# Mutating a minibinder against a cyanobacterial protein

The surface this binder covers runs from one face of a helix, across neighbouring strands, to the adjoining loops, mixing aromatic and aliphatic side chains with charged ones. It belongs to a putative restriction endonuclease domain-containing protein from Cyanobacteriota. The binder has 72 residues and two helices. All structures and binding outcomes here come from computation, not experiment.

Target sequence: MVTSVVQETSPHPPSLEDFLSHPQENMEWVDGQIIEKIGMTLRHSKIQARLARHWGNYILSNEQGGEVYTEALCRTNKQGRRPDVAYLTPELLTQYGNANFLPQSFPLIAEIASPDDSGEELFAKAKEYLESGSQEVWLVYPESRWIIIITQERHLLLTVGETASTQTVLPNFSVAIDELLA

Starting binder: QRRRRLSGGLDEDELEELLELYESLLEHYKARRAARRAAAGGDVDEEEEERDAAVIERLRRLIRSVRRRMQQ

Computed backbone of the complex, before any changes:
């Protein structure tokens, strides 16, 4: 999710390291700016909750292990980001589950577009995640009613009447587009 | 410290990658639509046809937009 408001809180903005050491709730650090994540619509919130529930239910029902997070702080190669929904594998959960932030990107991330998001902005974010430890990124577009899934090796688009399935992490998970985006 | 705004600006290499993404998706949907029509013998499911046509049309608009940006 891209926030609708950019807010500067200090004439001397903190370094990424300082931000990560004392993170503010609902804030990201992007190129030296503290950006507040606000203005989530009911539609965005609903889809975020549904996806987190679907991934969460799947890992429990299949004893998959790992954990699902919403808006949890991670460090990418360049930024401090809070992906809308993320899955942390059992191996990384063992290593980092007690940390205040993940020092890399999550293996599986979903970003849900708000009405003001451009496809270019979401694509740039997906590349950043994939370069920083993610294996798979779901770009969810409620208005277009499609999901673009991007991995290192492939990309695909799923729309109404189709089923979106994980390609690399969280094996065998799937969800109908109509069920997620209605 | 240098500040940068999030504007959705991609560099030329990133725009090329985005174009390749959209073009690949477009060709997939065009091929799927053609295969459905060939298999159906002209009696296609109108909802599936309209759905794929809408995706194709939107992808074409996105591709034109990216190409315009690359010419700037």

Each round mutates the parent, meaning the best design so far, and a variant replaces it only if predicted to bind better. Residues numbered up to 72 are the binder's, and those above 100 are the target's.

## Round 1

Binder loop residue Ser7 has no lasting contact, while Leu18, in the first helix, rests against the target's Glu120 and Phe123. Do p.Ser7His and p.Leu18Asn together make the binder less effective?

Prediction: Yes, far less effective. The variant has no reliable placement on the target. Putting a polar amide where leucine covers Phe123 is a plausible cause, though the two mutations are not separated.

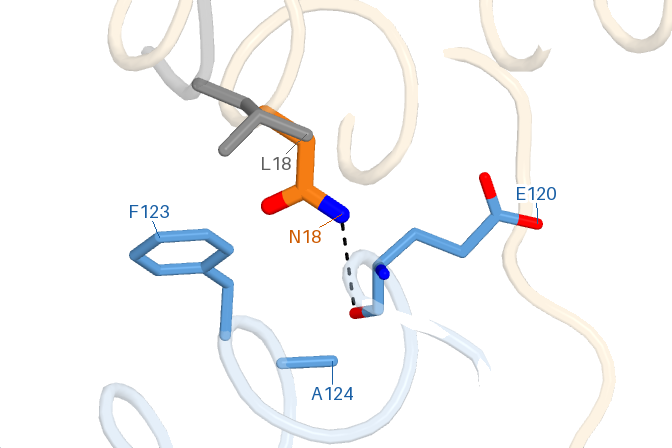
The p.Leu18Asn site beside target Glu120, Phe123 and Ala124, with the old side chain gray, the new one orange and target residues blue. Throughout, dashed lines are the polar contacts of just the one model drawn; the text follows the consensus of the predictions, so the two can differ.

## Round 2

Glu17, in the first helix, lies against Phe123 and forms a salt bridge with Lys127 on the target's helix. Were the binder to carry p.Glu17Leu, how would it fare relative to the parent?

Prediction: Likely far worse. No trustworthy pose emerges. Leucine could suit an aromatic neighbour, but it offers the lysine's charged tip no polar partner, which may be the problem.

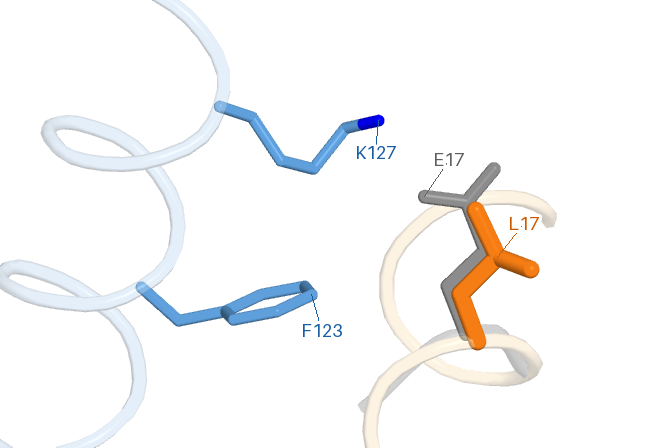
The p.Glu17Leu variant overlaid on the parent's pose, with target Phe123 and Lys127.

## Round 3

The parent still has Glu17 against Phe123 and paired with Lys127. How should p.Glu17Met, with its flexible side chain, rank against it?

Prediction: Far below the parent. Methionine touches both target residues, but the salt bridge is gone, and binder Leu25 loses Ile148. Nonpolar contact alone seems insufficient here.

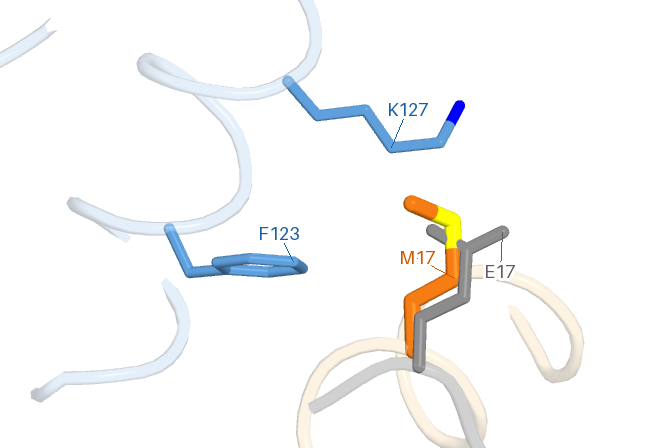
The p.Glu17Met site with target Phe123 and Lys127.

## Round 4

Arg4, in the opening loop, has no stable contact, while Arg69, late in the second helix, forms a salt bridge with target Glu120. Suppose p.Arg4Tyr and p.Arg69Pro are present. Does the binder become poorer?

Prediction: Yes, poorer. Neither new residue engages the target. Proline removes the link to Glu120 and tends to disrupt helices, making it the likelier culprit of the pair.

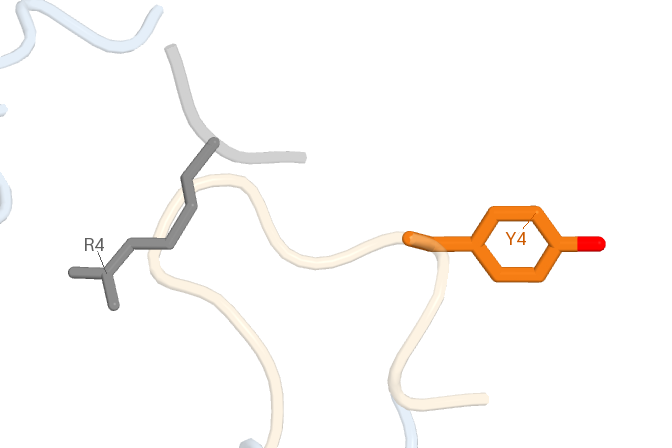
The p.Arg4Tyr site, with the parent overlaid on the variant's pose and no target residue near enough to draw.

## Round 5

Loop residue Leu6 makes no consistent contact, and Leu59, in the second helix, leans on target Trp146. What is the binding outcome of p.Leu6Ile with p.Leu59Val?

Prediction: Impaired binding. Ile6 stays free and Val59 still reaches Trp146, but the binder moves. Leu25 loses Ile148, His155 and Leu156, Leu10 gains Phe123, Leu21 gains Ile148, and Glu14 approaches the like-charged Glu131. The shorter valine may force this adjustment, though its effect is not isolated.

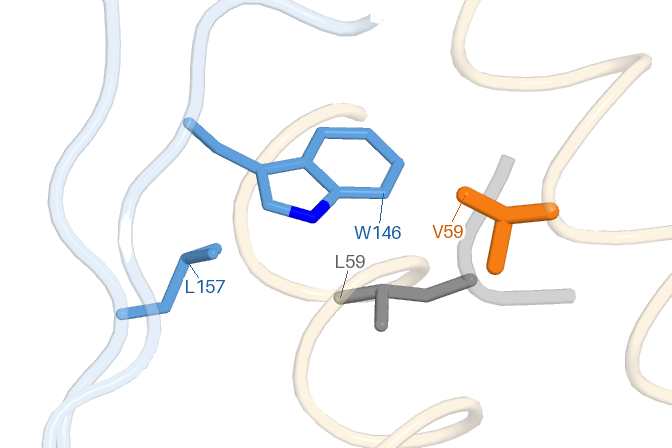
The p.Leu59Val site with target Trp146 and Leu157.

## Round 6

Val55, in the second helix, nestles against Trp146, Leu157 and Thr159 on the target's strands. Is the p.Val55Leu version a better binder than the parent?

Prediction: No, a much poorer one. The binder shifts, leaving Leu55 only grazing Ser144. Leu25 loses Ile148, and Tyr29 loses its hydrogen bond to Glu162. The space apparently cannot take a longer side chain.

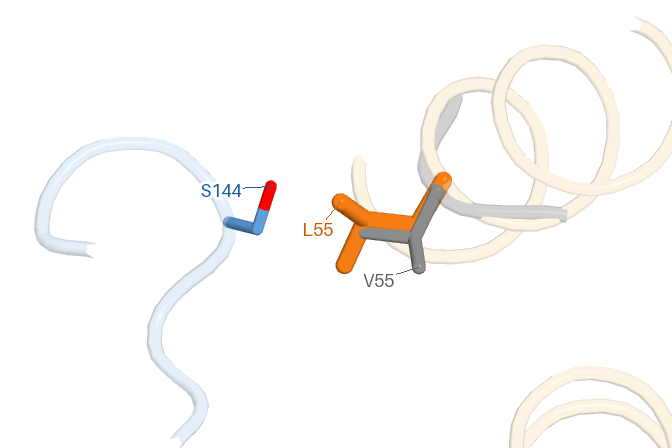
The p.Val55Leu site near target Ser144, with the parent overlaid on the variant's pose.

## Round 7

Arg69 pairs with the target's acidic Glu120. Does p.Arg69Tyr render the binder less effective?

Prediction: Yes, much less effective. Tyrosine finds no lasting partner, and Leu25 slips off Ile148. Losing the polar link to Glu120 without a replacement probably accounts for the drop.

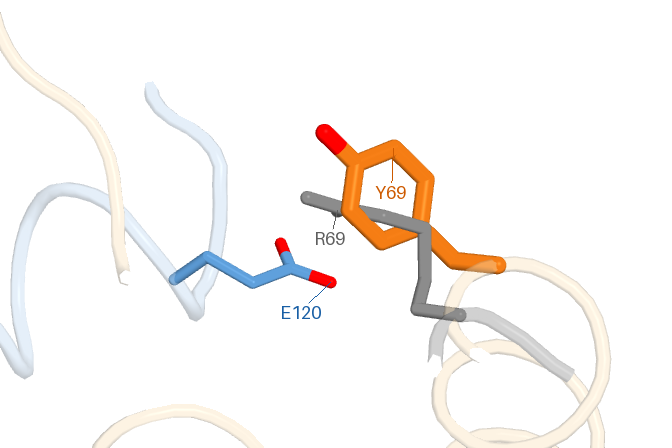
The p.Arg69Tyr site with target Glu120.

## Round 8

Arg51, in the second helix, lies along target Thr159 and Val160 and hydrogen-bonds to the backbone of Val160. How would a binder carrying p.Arg51Gln fare?

Prediction: Likely far worse than the parent. The pose changes, and glutamine merely brushes Val160. It seems too short to supply arginine's combination of packing and backbone bonding.

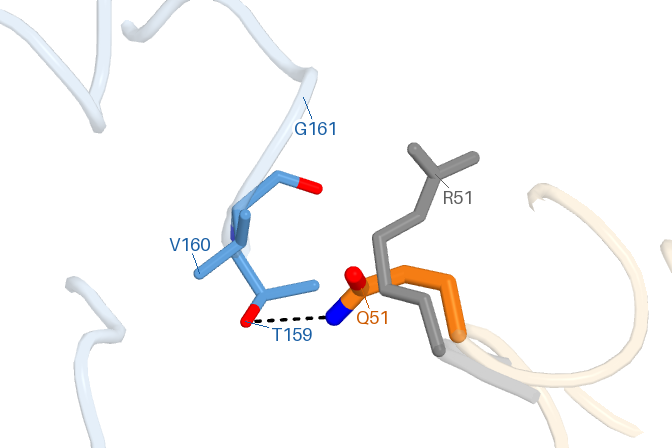
The p.Arg51Gln site with target Thr159, Val160 and Gly161.

## Round 9

Glu17 contacts Phe123 and offers its negative charge to Lys127. Where should p.Glu17Gln rank?

Prediction: Level with the parent, which is retained. Glutamine lies against both target residues and hydrogen-bonds to Lys127. Set beside leucine and methionine, this suggests that the position needs a polar partner for the lysine, but not necessarily a charge.

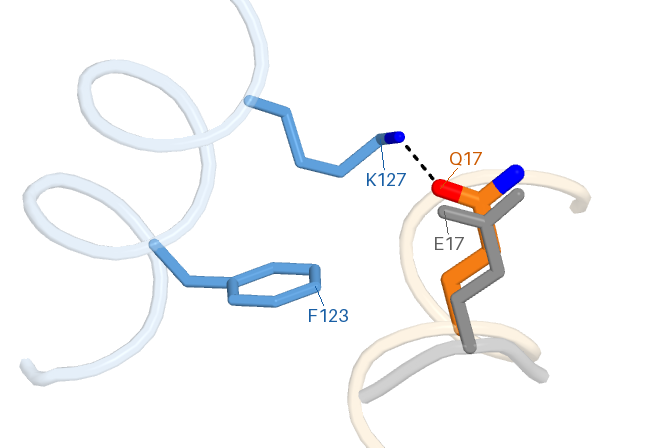
The p.Glu17Gln site with target Phe123 and Lys127.

## Round 10

Ser24, in the first helix, touches and hydrogen-bonds to target His155. Arg58, in the second, lies against Ser144 and Trp146 and hydrogen-bonds to Ser144. With p.Ser24Ile and p.Arg58Gln, does the binder become poorer?

Prediction: Yes, poorer. Ile24 has no persistent contact, and Gln58 keeps only Trp146. Two hydrogen bonds disappear together, and either loss could contribute.

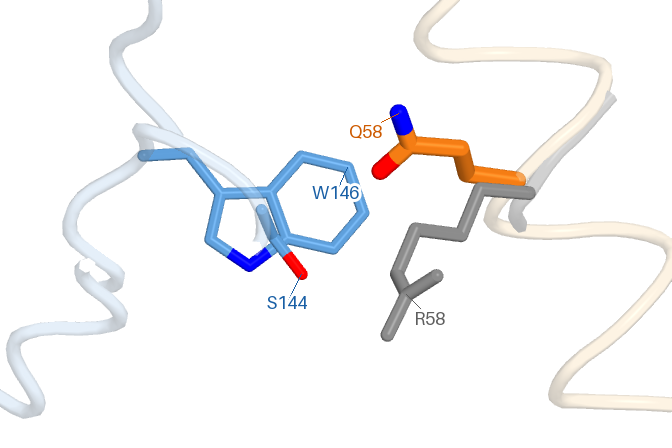
The p.Arg58Gln site with target Ser144 and Trp146.

## Round 11

In the first helix, Glu14 skims target Phe123 and Lys127, while Tyr29 packs against Leu157 and hydrogen-bonds to its backbone and to Glu162. What outcome follows from p.Glu14Leu with p.Tyr29Leu?

Prediction: Essentially unchanged binding, so the parent stays. Leu14 remains marginal, and Leu29 only brushes Leu157. The binder shifts, taking Val55 off Leu157 and giving Arg36 a salt bridge with Glu162. That new pairing may offset tyrosine's lost bonds.

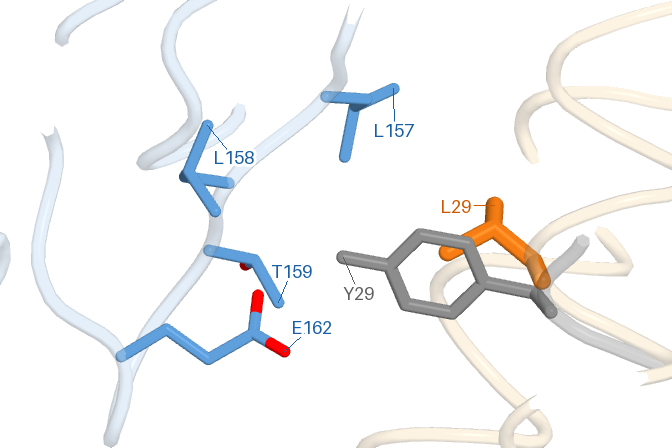
The p.Tyr29Leu site with target Leu157, Leu158, Thr159 and Glu162.

## Round 12

Ser24 sits against His155 and hydrogen-bonds to it. Does p.Ser24Leu give a better binder than the parent?

Prediction: No, a far poorer one. Leu24 has no lasting contact, and the binder moves. Leu25 loses Ile148, His155 and Leu156, and Glu14 nears Glu131, while Leu10 gains Phe123 and Leu15 gains Glu120. Together with round 10, this suggests that bulky nonpolar groups substitute badly for the small hydroxyl.

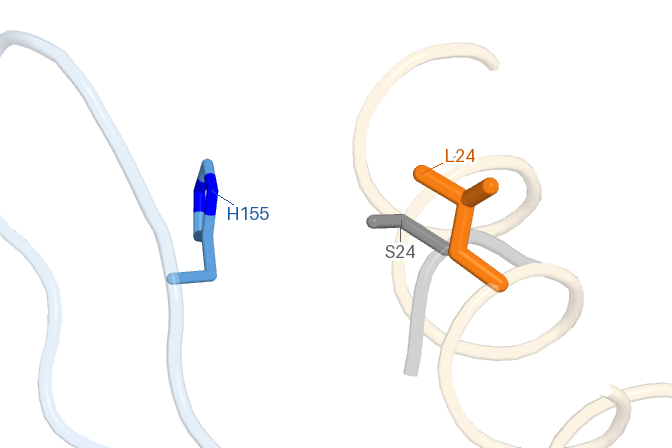
The p.Ser24Leu site with target His155.

## Round 13

Val55 fits against Trp146, Leu157 and Thr159. Does p.Val55Tyr make the binder less effective?

Prediction: Yes, far less effective. The variant cannot be placed with confidence. As with leucine, crowding against the target's strands is the likely explanation.

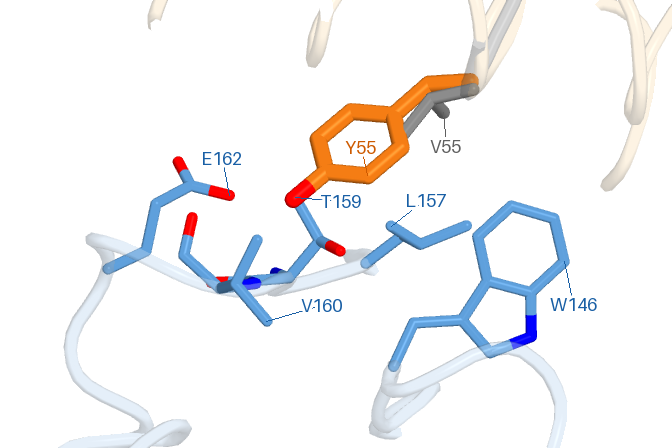
The p.Val55Tyr variant overlaid on the parent's pose, with target Trp146, Leu157, Thr159, Val160 and Glu162.

## Round 14

In the first helix, Leu21 touches target Phe123 and His155, while His28 has no regular partner. Were the binder to carry p.Leu21Ile and p.His28Lys, how would it fare?

Prediction: Likely better, and this variant becomes the parent. Ile21 keeps both contacts and adds Ile148 and Leu157. Lys28 lies against Thr159 and forms a salt bridge with Glu162. Broader nonpolar contact and the charge pair could both help.

The binder also resettles. Glu17 hydrogen-bonds to His155, Leu10 reaches Phe123, Glu14 nears Glu131, and Leu25 leaves Ile148, His155 and Leu156. Similar movements occur in rounds 5 and 12, so the shift alone does not explain the predicted gain.

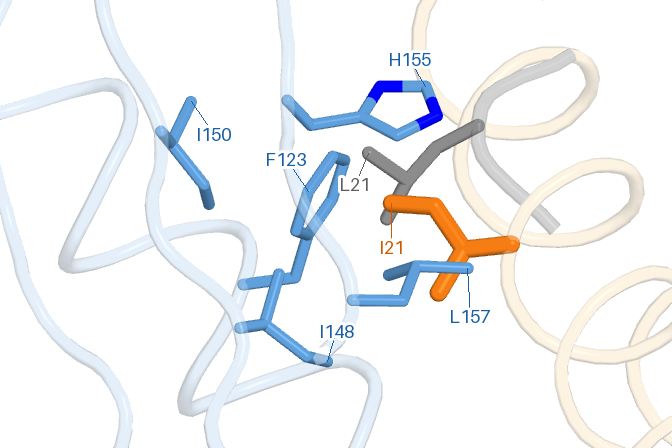
The p.Leu21Ile site with target Phe123, Ile148, Ile150, His155 and Leu157.

## Round 15

In the new parent, Tyr29 rests on target Trp146 and Thr159 and hydrogen-bonds to the backbone of Ser144. How should p.Tyr29Phe rank?

Prediction: Above the parent, which it replaces. Phenylalanine keeps both packing contacts without the hydrogen bond. Arg32 gains a bond to the Val160 backbone, Arg51 meets Arg145, and Val55 meets Ser144. The ring seems to be the useful part here, and removing the hydroxyl may let its neighbours settle closer.

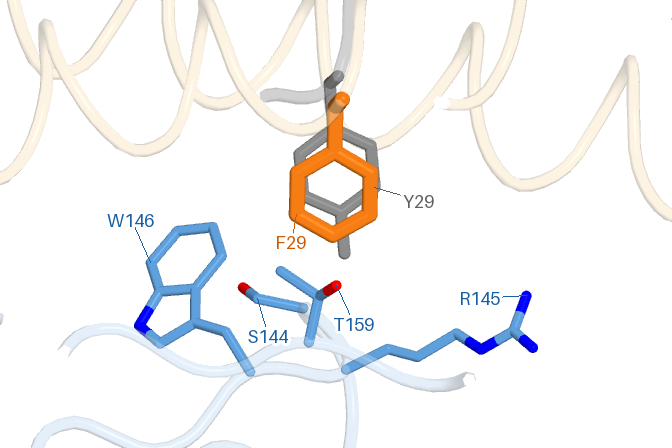
The p.Tyr29Phe site with target Ser144, Arg145, Trp146 and Thr159.

## Round 16

Ile21 contacts target Phe123, Ile148, His155 and Leu157. Suppose p.Ile21Leu restores the original residue, with Lys28 and Phe29 kept. Does the binder become poorer?

Prediction: Yes, poorer, so Ile21 stays. Leucine touches the same four residues, and Lys28 even gains Leu158, so the contacts do not explain the result. Isoleucine's branching may simply fit better. This reversal supports a contribution from Ile21 but leaves that of Lys28 unresolved.

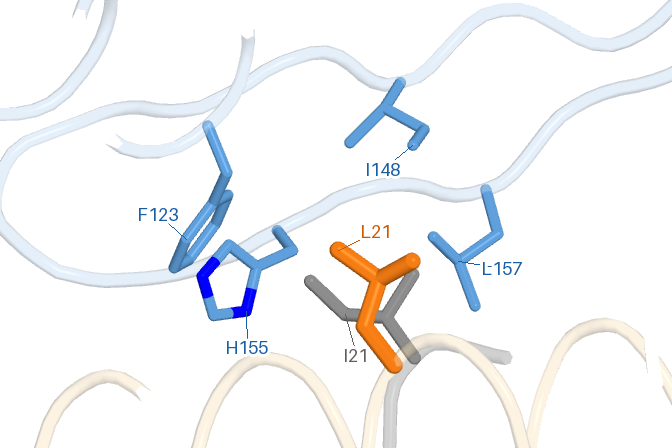
The p.Ile21Leu site with target Phe123, Ile148, His155 and Leu157.

## Round 17

Asp43, in the loop between the helices, has no stable contact, while Arg69 lies against target Glu120 and forms a salt bridge with it. What is the outcome of p.Asp43Asn with p.Arg69Asn?

Prediction: About unchanged binding, and the parent is kept. Asn43 remains free, and Asn69 hydrogen-bonds to Glu120. Val66 also reaches Glu120, and Lys28 touches Leu158. Unlike proline and tyrosine, asparagine preserves a polar link, which may suffice, although both the parent and the accompanying mutation differ here.

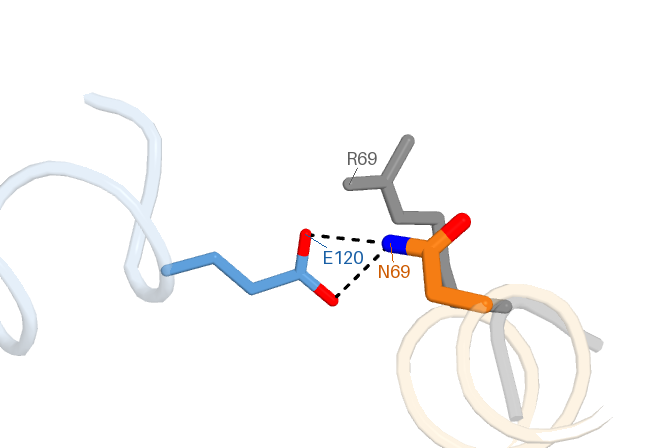
The p.Arg69Asn site with target Glu120.

## The resulting design

The best design carries p.Leu21Ile, p.His28Lys and p.Tyr29Phe. It is predicted to bind better than the starting binder, with a confidently modelled interface.

Final binder: QRRRRLSGGLDEDELEELLEIYESLLEKFKARRAARRAAAGGDVDEEEEERDAAVIERLRRLIRSVRRRMQQ

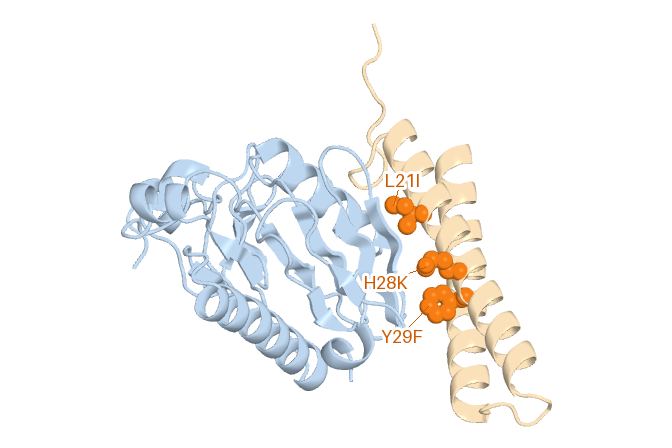
The final complex, with the target pale blue, the binder pale orange and side chains that differ from the start as orange spheres.

## What this target wants

The predictions favor closely fitted nonpolar side chains at the centre. Binder position 21 prefers isoleucine to leucine where the target's Phe123, Ile148, His155 and Leu157 meet. Target Trp146 is covered by Leu25, Phe29, Val55 and Leu59, with phenylalanine preferred to tyrosine at 29 and compact valine at 55. Leu10 and Leu18 cover the target's helix around Phe123, though neither is tested alone.

Around this centre, the predictions favor polar partners: glutamate or glutamine at 17 for Lys127, and arginine or possibly asparagine at 69 for Glu120. Lys28 pairs with Glu162 and Arg58 bonds to Ser144, although their individual value is uncertain. Arg51 and Ser24 are worth keeping on the evidence of the starting pose, but in the final one Arg51 has moved to Arg145 and Ser24 is no longer a main contact.

The changes predicted to be most costly are larger side chains at 55, leucine at 24, glutamine at 51, nonpolar residues at 17, tyrosine at 69, and asparagine at 18 when paired with histidine at 7. On this surface, the predictions favor matching shape and keeping polar groups partnered over simply adding hydrophobic bulk.